# Substitutions in a minibinder for RuvA

The target is the Holliday junction branch migration complex subunit RuvA, from Alphaproteobacteria.

Target sequence: MIAQLSGRLVSADLTNLILDVQGVGYLIHATGRTLAQIGQPGDMVTLVTELLVREDSLTLYGFKDTAEQAAFRMLQTVQGVGAKAALSILTTLPADELSQAILAGDKAMVSRADGIGPKLAQRIINELAHKLPASLNTGPAPFDLASAGGLEGCG

Starting binder: SLSYLRGKRLSRRVAQQLLDIMDIFAEQNPGDEELIREMLEYYEPVEPSMSKAQKRRFKRIIKKARRPQ

Here is the predicted structure of the unmutated complex.
Amino acid sequence: MIAQLSGRLVSADLTNLILDVQGVGYLIHATGRTLAQIGQPGDMVTLVTELLVREDSLTLYGFKDTAEQAAFRMLQTVQGVGAKAALSILTTLPADELSQAILAGDKAMVSRADGIGPKLAQRIINELAHKLPASLNTGPAPFDLASAGGLEGCG
Amino acid sequence: SLSYLRGKRLSRRVAQQLLDIMDIFAEQNPGDEELIREMLEYYEPVEPSMSKAQKRRFKRIIKKARRPQ
């Protein structure tokens, strides 16, 4: 339905932006990476968008491109990864680096994302290795070097 | 697609918000066949959550979206 929006940037903060499309303000949640590159108020902006509907909520997400959107969708297929966690991961790792980390079994890289502890990072790697291109599957157990990360908060 | 909501009940508020957004997009994008297709795909799984009045509203929204520019 809402696949793409183009309009003037009204404002942006650390988690969302407001885009004026023909006089209607859209509140759009995006990755911190996309928000950092979004530009200044008054700039014309185009985003790939996705409307996420739950029983009790309706939220609009925006992405710089279809690769970021695909990664956002793929991440949410993992139990324990909701939209906020998916945005956090993609703030830390662009889609291509996320794919590389998954193929390499690098849970330390995945757990760099705020709110992603080692157990959830391992689950992400285990579950998503089968959903990436099958040309290489290098997911042995990840190195222990980053297992002491201080941001354990996975459910 | 909202197929993951099939068999689940949208709150009355969320159902109304969804129609509000569709109405805005139909007004801003007359004759957009891809938008119409997407709205139908979004609506079909959640139709059981809609009241009789909301179902009539969706039909009007689709009719509006089908108008030429």
């Amino acid at each position: 339905m809402i696949a793409q929006l183009s309009g003037r940037l009204v404002s942006a903060d650390l988690t969302n932006l407001i885009l004026d499309v023909q006089g209607v303000g859209y509140l759009i949640h995006a990755t911190g990476r996309t928000l950092a590159q979004i530009g200044q108020p008054g700039d014309m902006v185009t985003l790939v968008t996705e409307l996420l509907v739950r029983e009790d909520s309706l939220t609009l997400y925006g992405f710089k491109d279809t690769a970021e959107q695909a990664a956002f969708r793929m991440l949410q297929t993992v139990q324990g990864v909701g939209a906020k966690a998916a945005l956090s991961i993609l703030t830390t790792l662009p889609a291509d680096e996320l794919s590389q980390a998954i193929l390499a079994g690098d849970k330390a890289m995945v757990s760099r994302a705020d709110g992603i502890g080692p157990k959830l990072a391992q689950r992400i790697i285990n579950e998503l290795a089968h959903k990436l291109p099958a040309s290489l599957n290098t997911g042995p157990a990840p190195f222990d070097l980053a297992s002491a990360g201080g941001l354990e908060g996975c459910g | 697609s909202l197929s993951y909501l099939r068999g689940k009940r949208l709150s009355r508020r969320v159902a109304q918000q969804l129609l509000d957004i569709m109405d805005i997009f139909a007004e801003q994008n007359p004759g957009d066949e891809e938008l119409i297709r997407e709205m139908l795909e979004y609506y079909e799984p959640v139709e059981p959550s809609m009241s009789k009045a909301q179902k009539r509203r969706f039909k009007r929204i689709i009719k509006k979206a089908r108008r030429p520019q």

Every structure and binding outcome here comes from prediction, not measurement.

## L5V/K8Y/F25V

Problem: Does L5V/K8Y/F25V sacrifice predicted binding strength?

Solution: Yes, a great deal. Binder loop residues L5 and K8 originally rest on target V53 and E55, while F25 in helix 1 meets target I2 and Y26. Shrinking two hydrophobic side chains and removing a positive charge beside a glutamate could all hurt, but the variant has no reliable pose to inspect. The parent, meaning the best design so far, stays until a variant beats it.

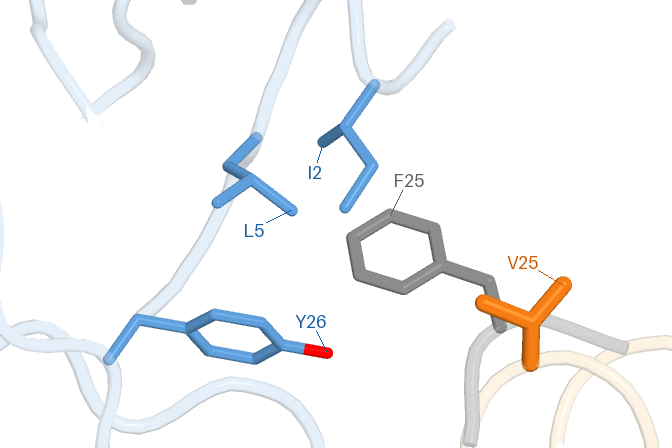
F25V near target I2, L5 and Y26, with the old side chain gray, the new one orange and target residues blue. These views use one predicted model apiece and draw its polar contacts as dashes; the description keeps to bonds found in a majority of the models.

## I21K/I24M/F25V

Problem: Does I21K/I24M/F25V leave predicted binding unchanged?

Solution: No, it goes down. In the parent, these helix 1 residues form a hydrophobic face: I21 touches target L51 and L58, I24 touches target V24, and F25 touches target I2 and Y26. Lysine among leucines is a plausible liability, though the variant's placement is too uncertain to tell.

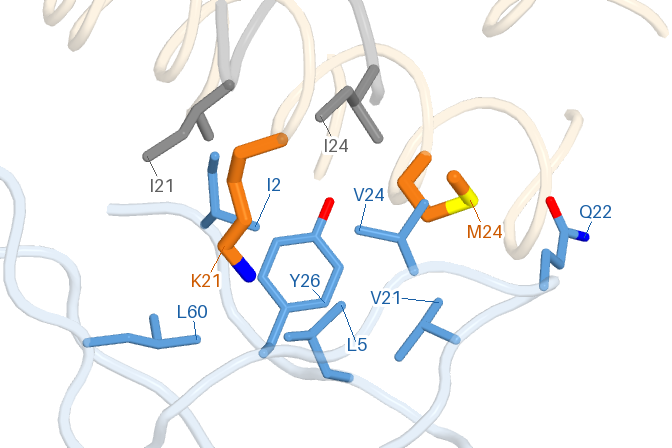
I21K and I24M near target V21, V24, Y26 and L60.

## Q28M/M39F

Problem: Describe the change in predicted affinity resulting from Q28M/M39F.

Solution: It holds roughly steady, so the parent stays. Binder Q28 hydrogen-bonds to target Y26 and the backbone of target V21, whereas methionine only brushes that region. In helix 2, F39 packs against target M1, which M39 merely grazes, and binder N29 gains a hydrogen bond to the target Q4 backbone. Gains and losses may cancel.

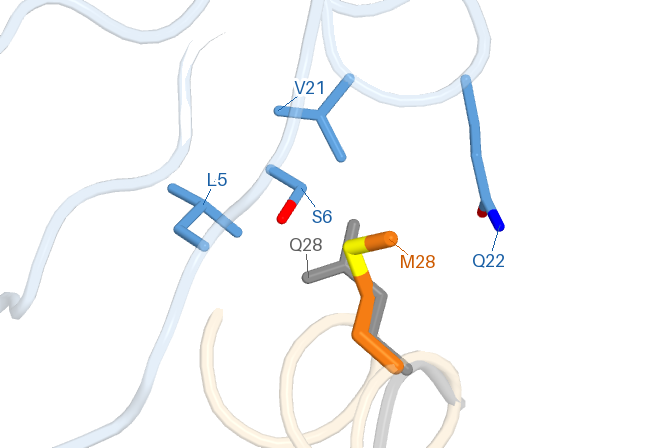
Q28M near target L5, S6, V21 and Q22, with the old binder laid onto the new pose.

## Y4Q/F25W/Q28W/E38Q

Problem: Is the binder predicted to be worse than the parent after Y4Q/F25W/Q28W/E38Q?

Solution: Yes, it is expected to bind worse. The parent's Y4, Q28 and E38 all hydrogen-bond to target backbone, at V53, V21 and M1/I2 respectively. The variant alters all three, and its two tryptophans may crowd helix 1 against the target. No dependable pose emerges to separate these effects.

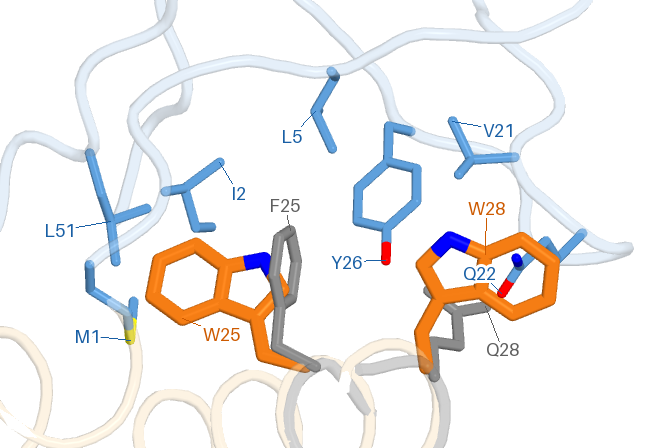
F25W and Q28W near target I2, V21, Q22 and Y26, with the variant laid onto the parent's pose.

## Y4F/R9M/E38D

Problem: Evaluate the effect of Y4F/R9M/E38D on predicted affinity for the target.

Solution: It decreases, and the docking becomes uncertain. Phenylalanine lacks the hydroxyl that binder Y4 can offer the target V53 backbone, while R9 only skims target E55 to begin with. Aspartate keeps the charge of E38 but may be too short to reach the backbone of target M1 and I2.

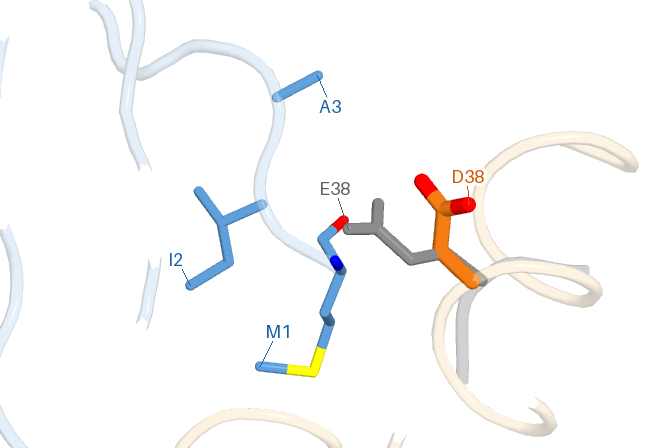
E38D near target M1, I2 and A3.

## M22V/F25Y/Q28E

Problem: Does M22V/F25Y/Q28E cost predicted binding strength?

Solution: Yes, heavily, and no convincing pose remains. Valine may not reach target M1 as binder M22 does. Tyrosine adds a hydroxyl to the largely nonpolar contact with target I2 and Y26, and glutamate cannot donate a hydrogen bond as Q28 can. Any of these could contribute.

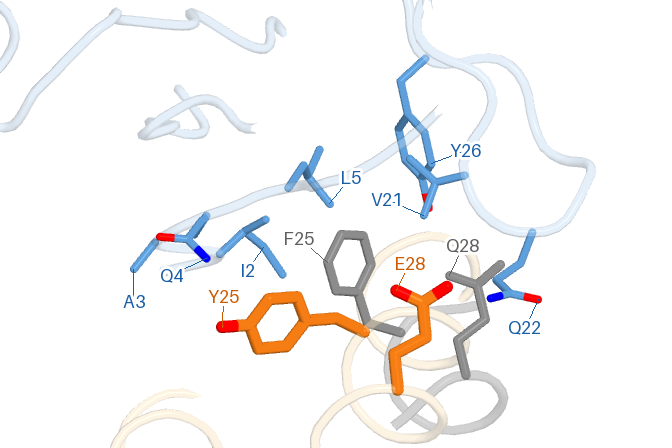
F25Y and Q28E near target I2, V21, Q22 and Y26.

## I24V

Problem: Is predicted binding the same after I24V?

Solution: No, it goes up sharply, and this variant becomes the parent. Binder I24 packs against target V24, whereas the valine only lightly touches target L5, V21, Q22 and Y26. Added contact does not explain the gain. Removing one methyl group may instead let helix 1 settle more comfortably against the target's strands.

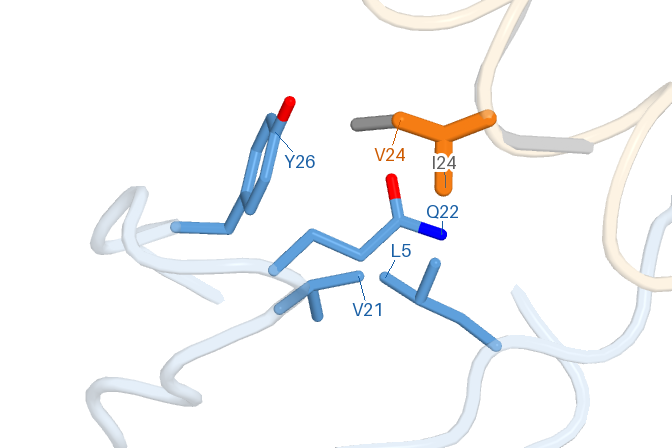
I24V near target L5, V21, Q22 and Y26, with the old binder laid onto the new pose.

## E38Q

Problem: How does predicted affinity change with E38Q?

Solution: It falls steeply. Glutamine still packs on target M1, but the hydrogen bond from binder position 38 to the target I2 backbone disappears. The two side chains are nearly the same size, so the carboxylate probably matters, as a strong acceptor for backbone NH groups at the start of the target chain.

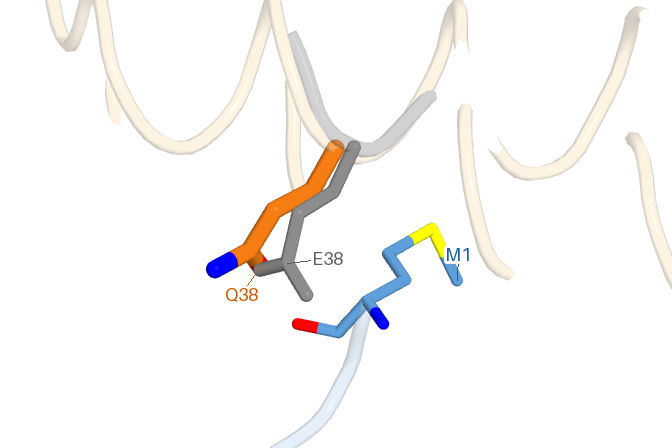
E38Q beside target M1, with the old binder laid onto the new pose.

## R9V/I21E/F25V

Problem: Does R9V/I21E/F25V make a worse predicted binder than the parent?

Solution: Yes, far worse. Binder position 9 grazes target E55 either way. In this parent, I21 meets target Y26, L51 and L60, and E21 puts a charge against target Y26, L51 and L58. F25 covers target M1, A3 and L5, but valine retains only A3. Both a poorly solvated charge and lost packing are likely costs.

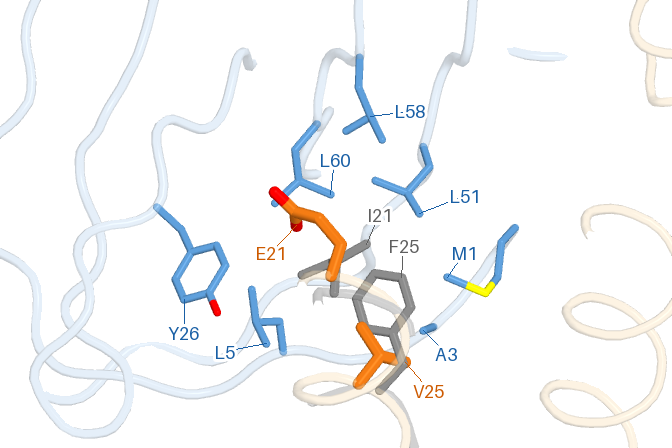
I21E and F25V near target M1, A3, L5, Y26, L51 and L58.

## V24I/P45V

Problem: Assess the effect of V24I/P45V on predicted affinity.

Solution: It decreases greatly. The restored binder I24 again presses on target V24, while binder I21 loses target L51 and binder M39 loses target M1. Position 45 in helix 2 has no lasting target contact as either residue. The result fits the idea that isoleucine props helix 1 out of place, although two substitutions are involved.

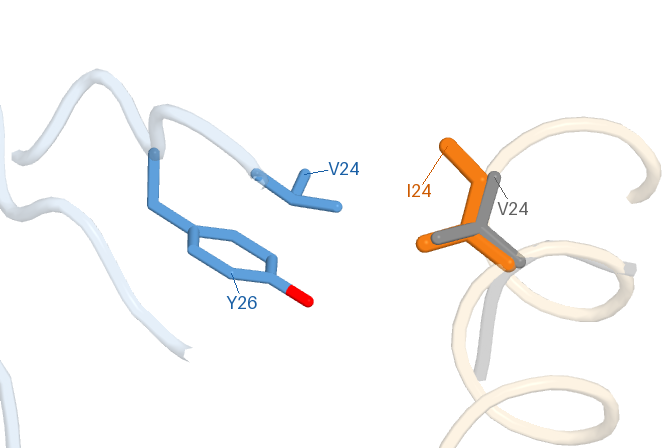
V24I near target V24 and Y26, with the old binder laid onto the new pose.

## V14A/Q28N/L35W/Y42G

Problem: Does V14A/Q28N/L35W/Y42G give up predicted binding strength?

Solution: Yes, much of it, leaving no trustworthy pose. The parent's V14 sits on target D56 and S57, and its Q28 now hydrogen-bonds to the target S6 backbone. Both are shortened. Around target M1, binder L35 becomes much bulkier, and Y42 loses the side chain that packs there and bonds to target backbone. Too much changes to single out a cause.

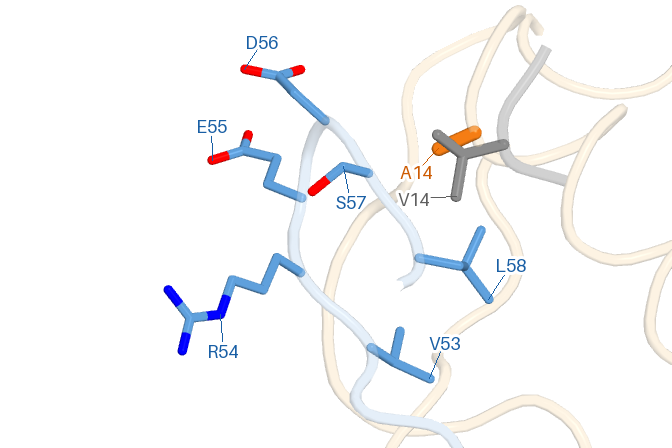
V14A near target D56, S57 and L58.

## L2F/R9N/V14Q/Q28Y

Problem: Does L2F/R9N/V14Q/Q28Y leave modelled binding unchanged?

Solution: No, it drops markedly, and the variant cannot be placed with confidence. In the parent, L2 touches target V53 and R9 skims target E55. A longer, polar Q14 may fit poorly against target D56 and S57, and Y28 may be unable to reproduce the hydrogen bond to target S6.

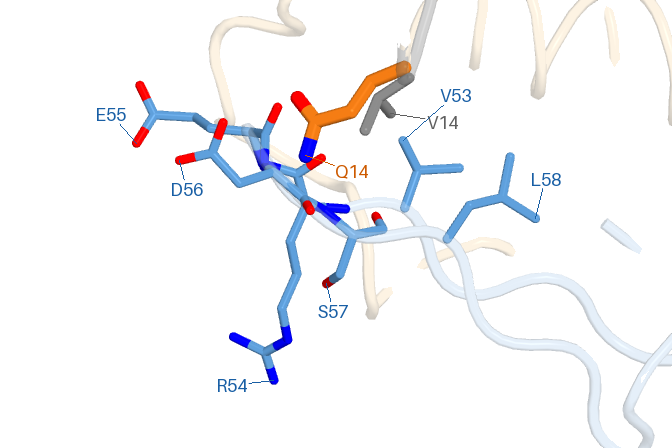
V14Q near target D56, S57 and L58, with the variant laid onto the parent's pose.

## R9K/A15L/L40E

Problem: Describe what R9K/A15L/L40E does to predicted affinity.

Solution: It rises, and the variant becomes the parent. Binder K9 grazes target E55 just as arginine does, and helix positions 15 and 40 make no persistent target contact. Elsewhere, binder L10, Q17 and V24 gain packing on target E55, L58 and V21, respectively. The benefit may be indirect, through the binder's own fold.

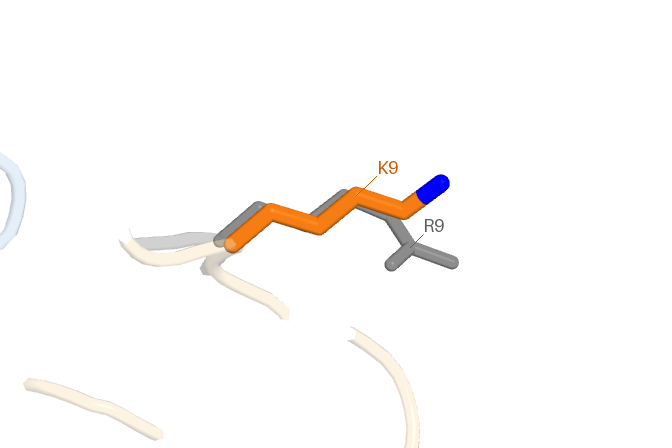
R9K, with no target residue close enough to be drawn.

## K8V/I21M

Problem: Is the binder expected to be worse than the parent after K8V/I21M?

Solution: Yes, predicted binding is much worse. Binder V8 still touches target E55 but offers no complementary charge. M21 keeps the isoleucine's contacts and adds target L58, while binder V14 and Q17 both lose that leucine. Methionine may displace its neighbors, though the lost charge could matter as well.

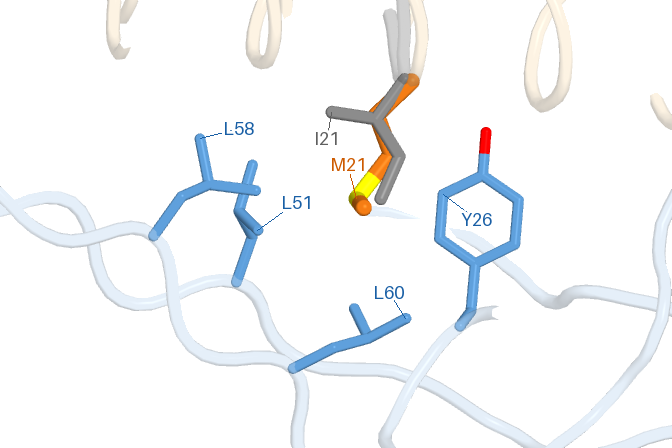
I21M near target Y26, L51, L58 and L60.

## Y4V/L18W

Problem: Evaluate the effect of Y4V/L18W on computed affinity.

Solution: There is no discernible effect, and the parent stays. Binder position 4 loses its packing and hydrogen bond with target V53. In helix 1, W18 packs on target V53 and L58, which L18 only brushes. The larger ring may compensate, or Y4 may contribute little.

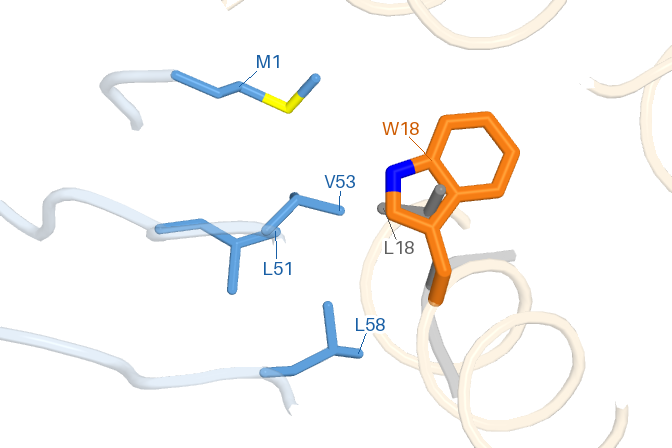
L18W near target M1, L51, V53 and L58.

## E38Q in the R9K/A15L/L40E background

Problem: Does E38Q sacrifice predicted binding strength in this parent?

Solution: Yes, severely. Binder Q38 again keeps its packing on target M1 and loses the hydrogen bond to the target I2 backbone. This time the pose also shifts, with binder I21 leaving target Y26 for target I2 and L58. The same result in two backgrounds suggests that glutamate anchors the interface.

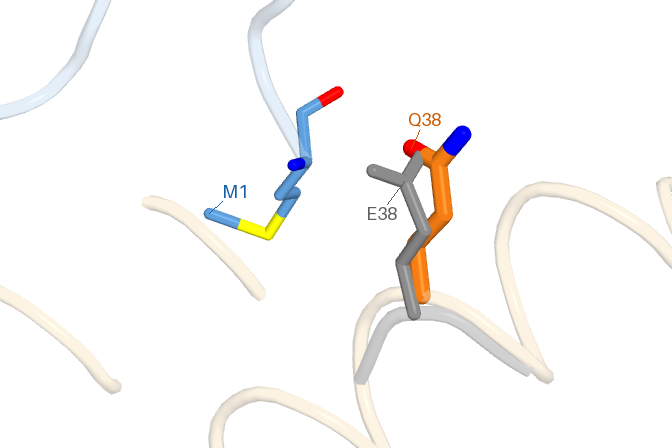
E38Q next to target M1, with the old binder laid onto the new pose.

## L2A/Y4E/E47Q/R57K

Problem: Does predicted binding stay the same with L2A/Y4E/E47Q/R57K?

Solution: No, it goes up, giving a new parent. Binder Y4 surrenders its packing and hydrogen bond with target V53, and glutamate forms no steady replacement. Positions 2, 47 and 57 have no stable target contact before or after. The contacts do not explain the gain, but Y4 appears dispensable.

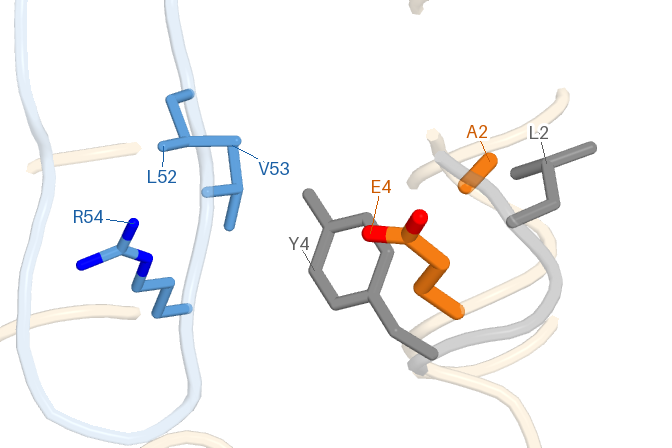
Y4E and L2A near target L52, V53 and R54.

## P45V/M50F

Problem: What change in predicted affinity results from P45V/M50F?

Solution: It rises, and both substitutions are kept. Neither binder position holds a contact with the target, although binder L5 gains target R54 and binder L10 loses target V53. An effect on the binder's fold is plausible. Since P45V is tolerated here, V24I is the likelier cause of the earlier V24I/P45V loss.

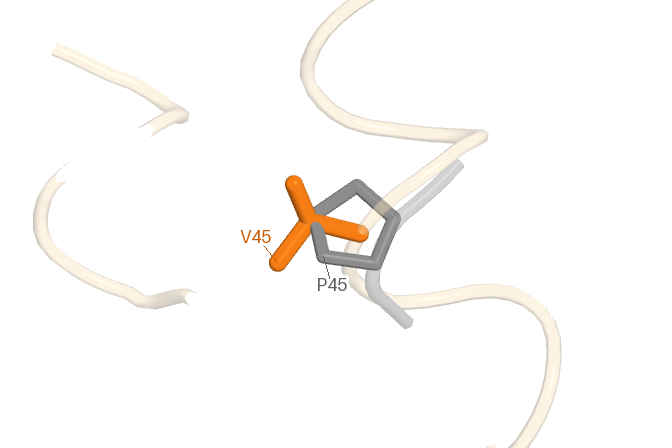
P45V, with no target residue near enough to be shown.

## What this target wants

The best design carries L2A/Y4E/R9K/A15L/I24V/L40E/P45V/E47Q/M50F/R57K. It has a confidently modelled interface and is predicted to bind far better than the start.

Final binder: SASELRGKKLSRRVLQQLLDIMDVFAEQNPGDEELIREMEEYYEVVQPSFSKAQKRKFKRIIKKARRPQ

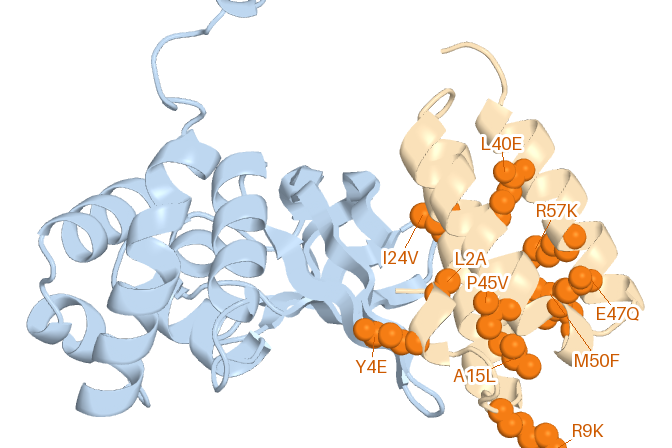
The final complex, with the target pale blue, the binder pale orange and side chains that differ from the start as orange spheres.

The predictions most clearly favor two features that are tested alone: glutamate at binder position 38, hydrogen-bonding to the backbone of target M1 and I2, and valine rather than isoleucine at binder position 24, beside target V21.

The remaining preferences rest on combined substitutions and modelled contacts. They favor a hydrophobic enclosure for target M1, built from binder M22, F25, L35, M39 and Y42, with F25 also covering target A3, L5 and L51. Binder I21 rests on target Y26, while binder Q28 and N29 supply hydrogen bonds to the backbone of target S6 and Q4. Along the target stretch from V53 to L58, binder L5, L10 and V14 provide nonpolar packing, K8 lies against target E55, and S11 and R13 bond to target backbone.

The predictions argue against neutralizing binder E38 or enlarging binder V24 and, less firmly, against charging position 21 or replacing F25. Positions outside the interface remain worth varying, since predicted gains also come from there.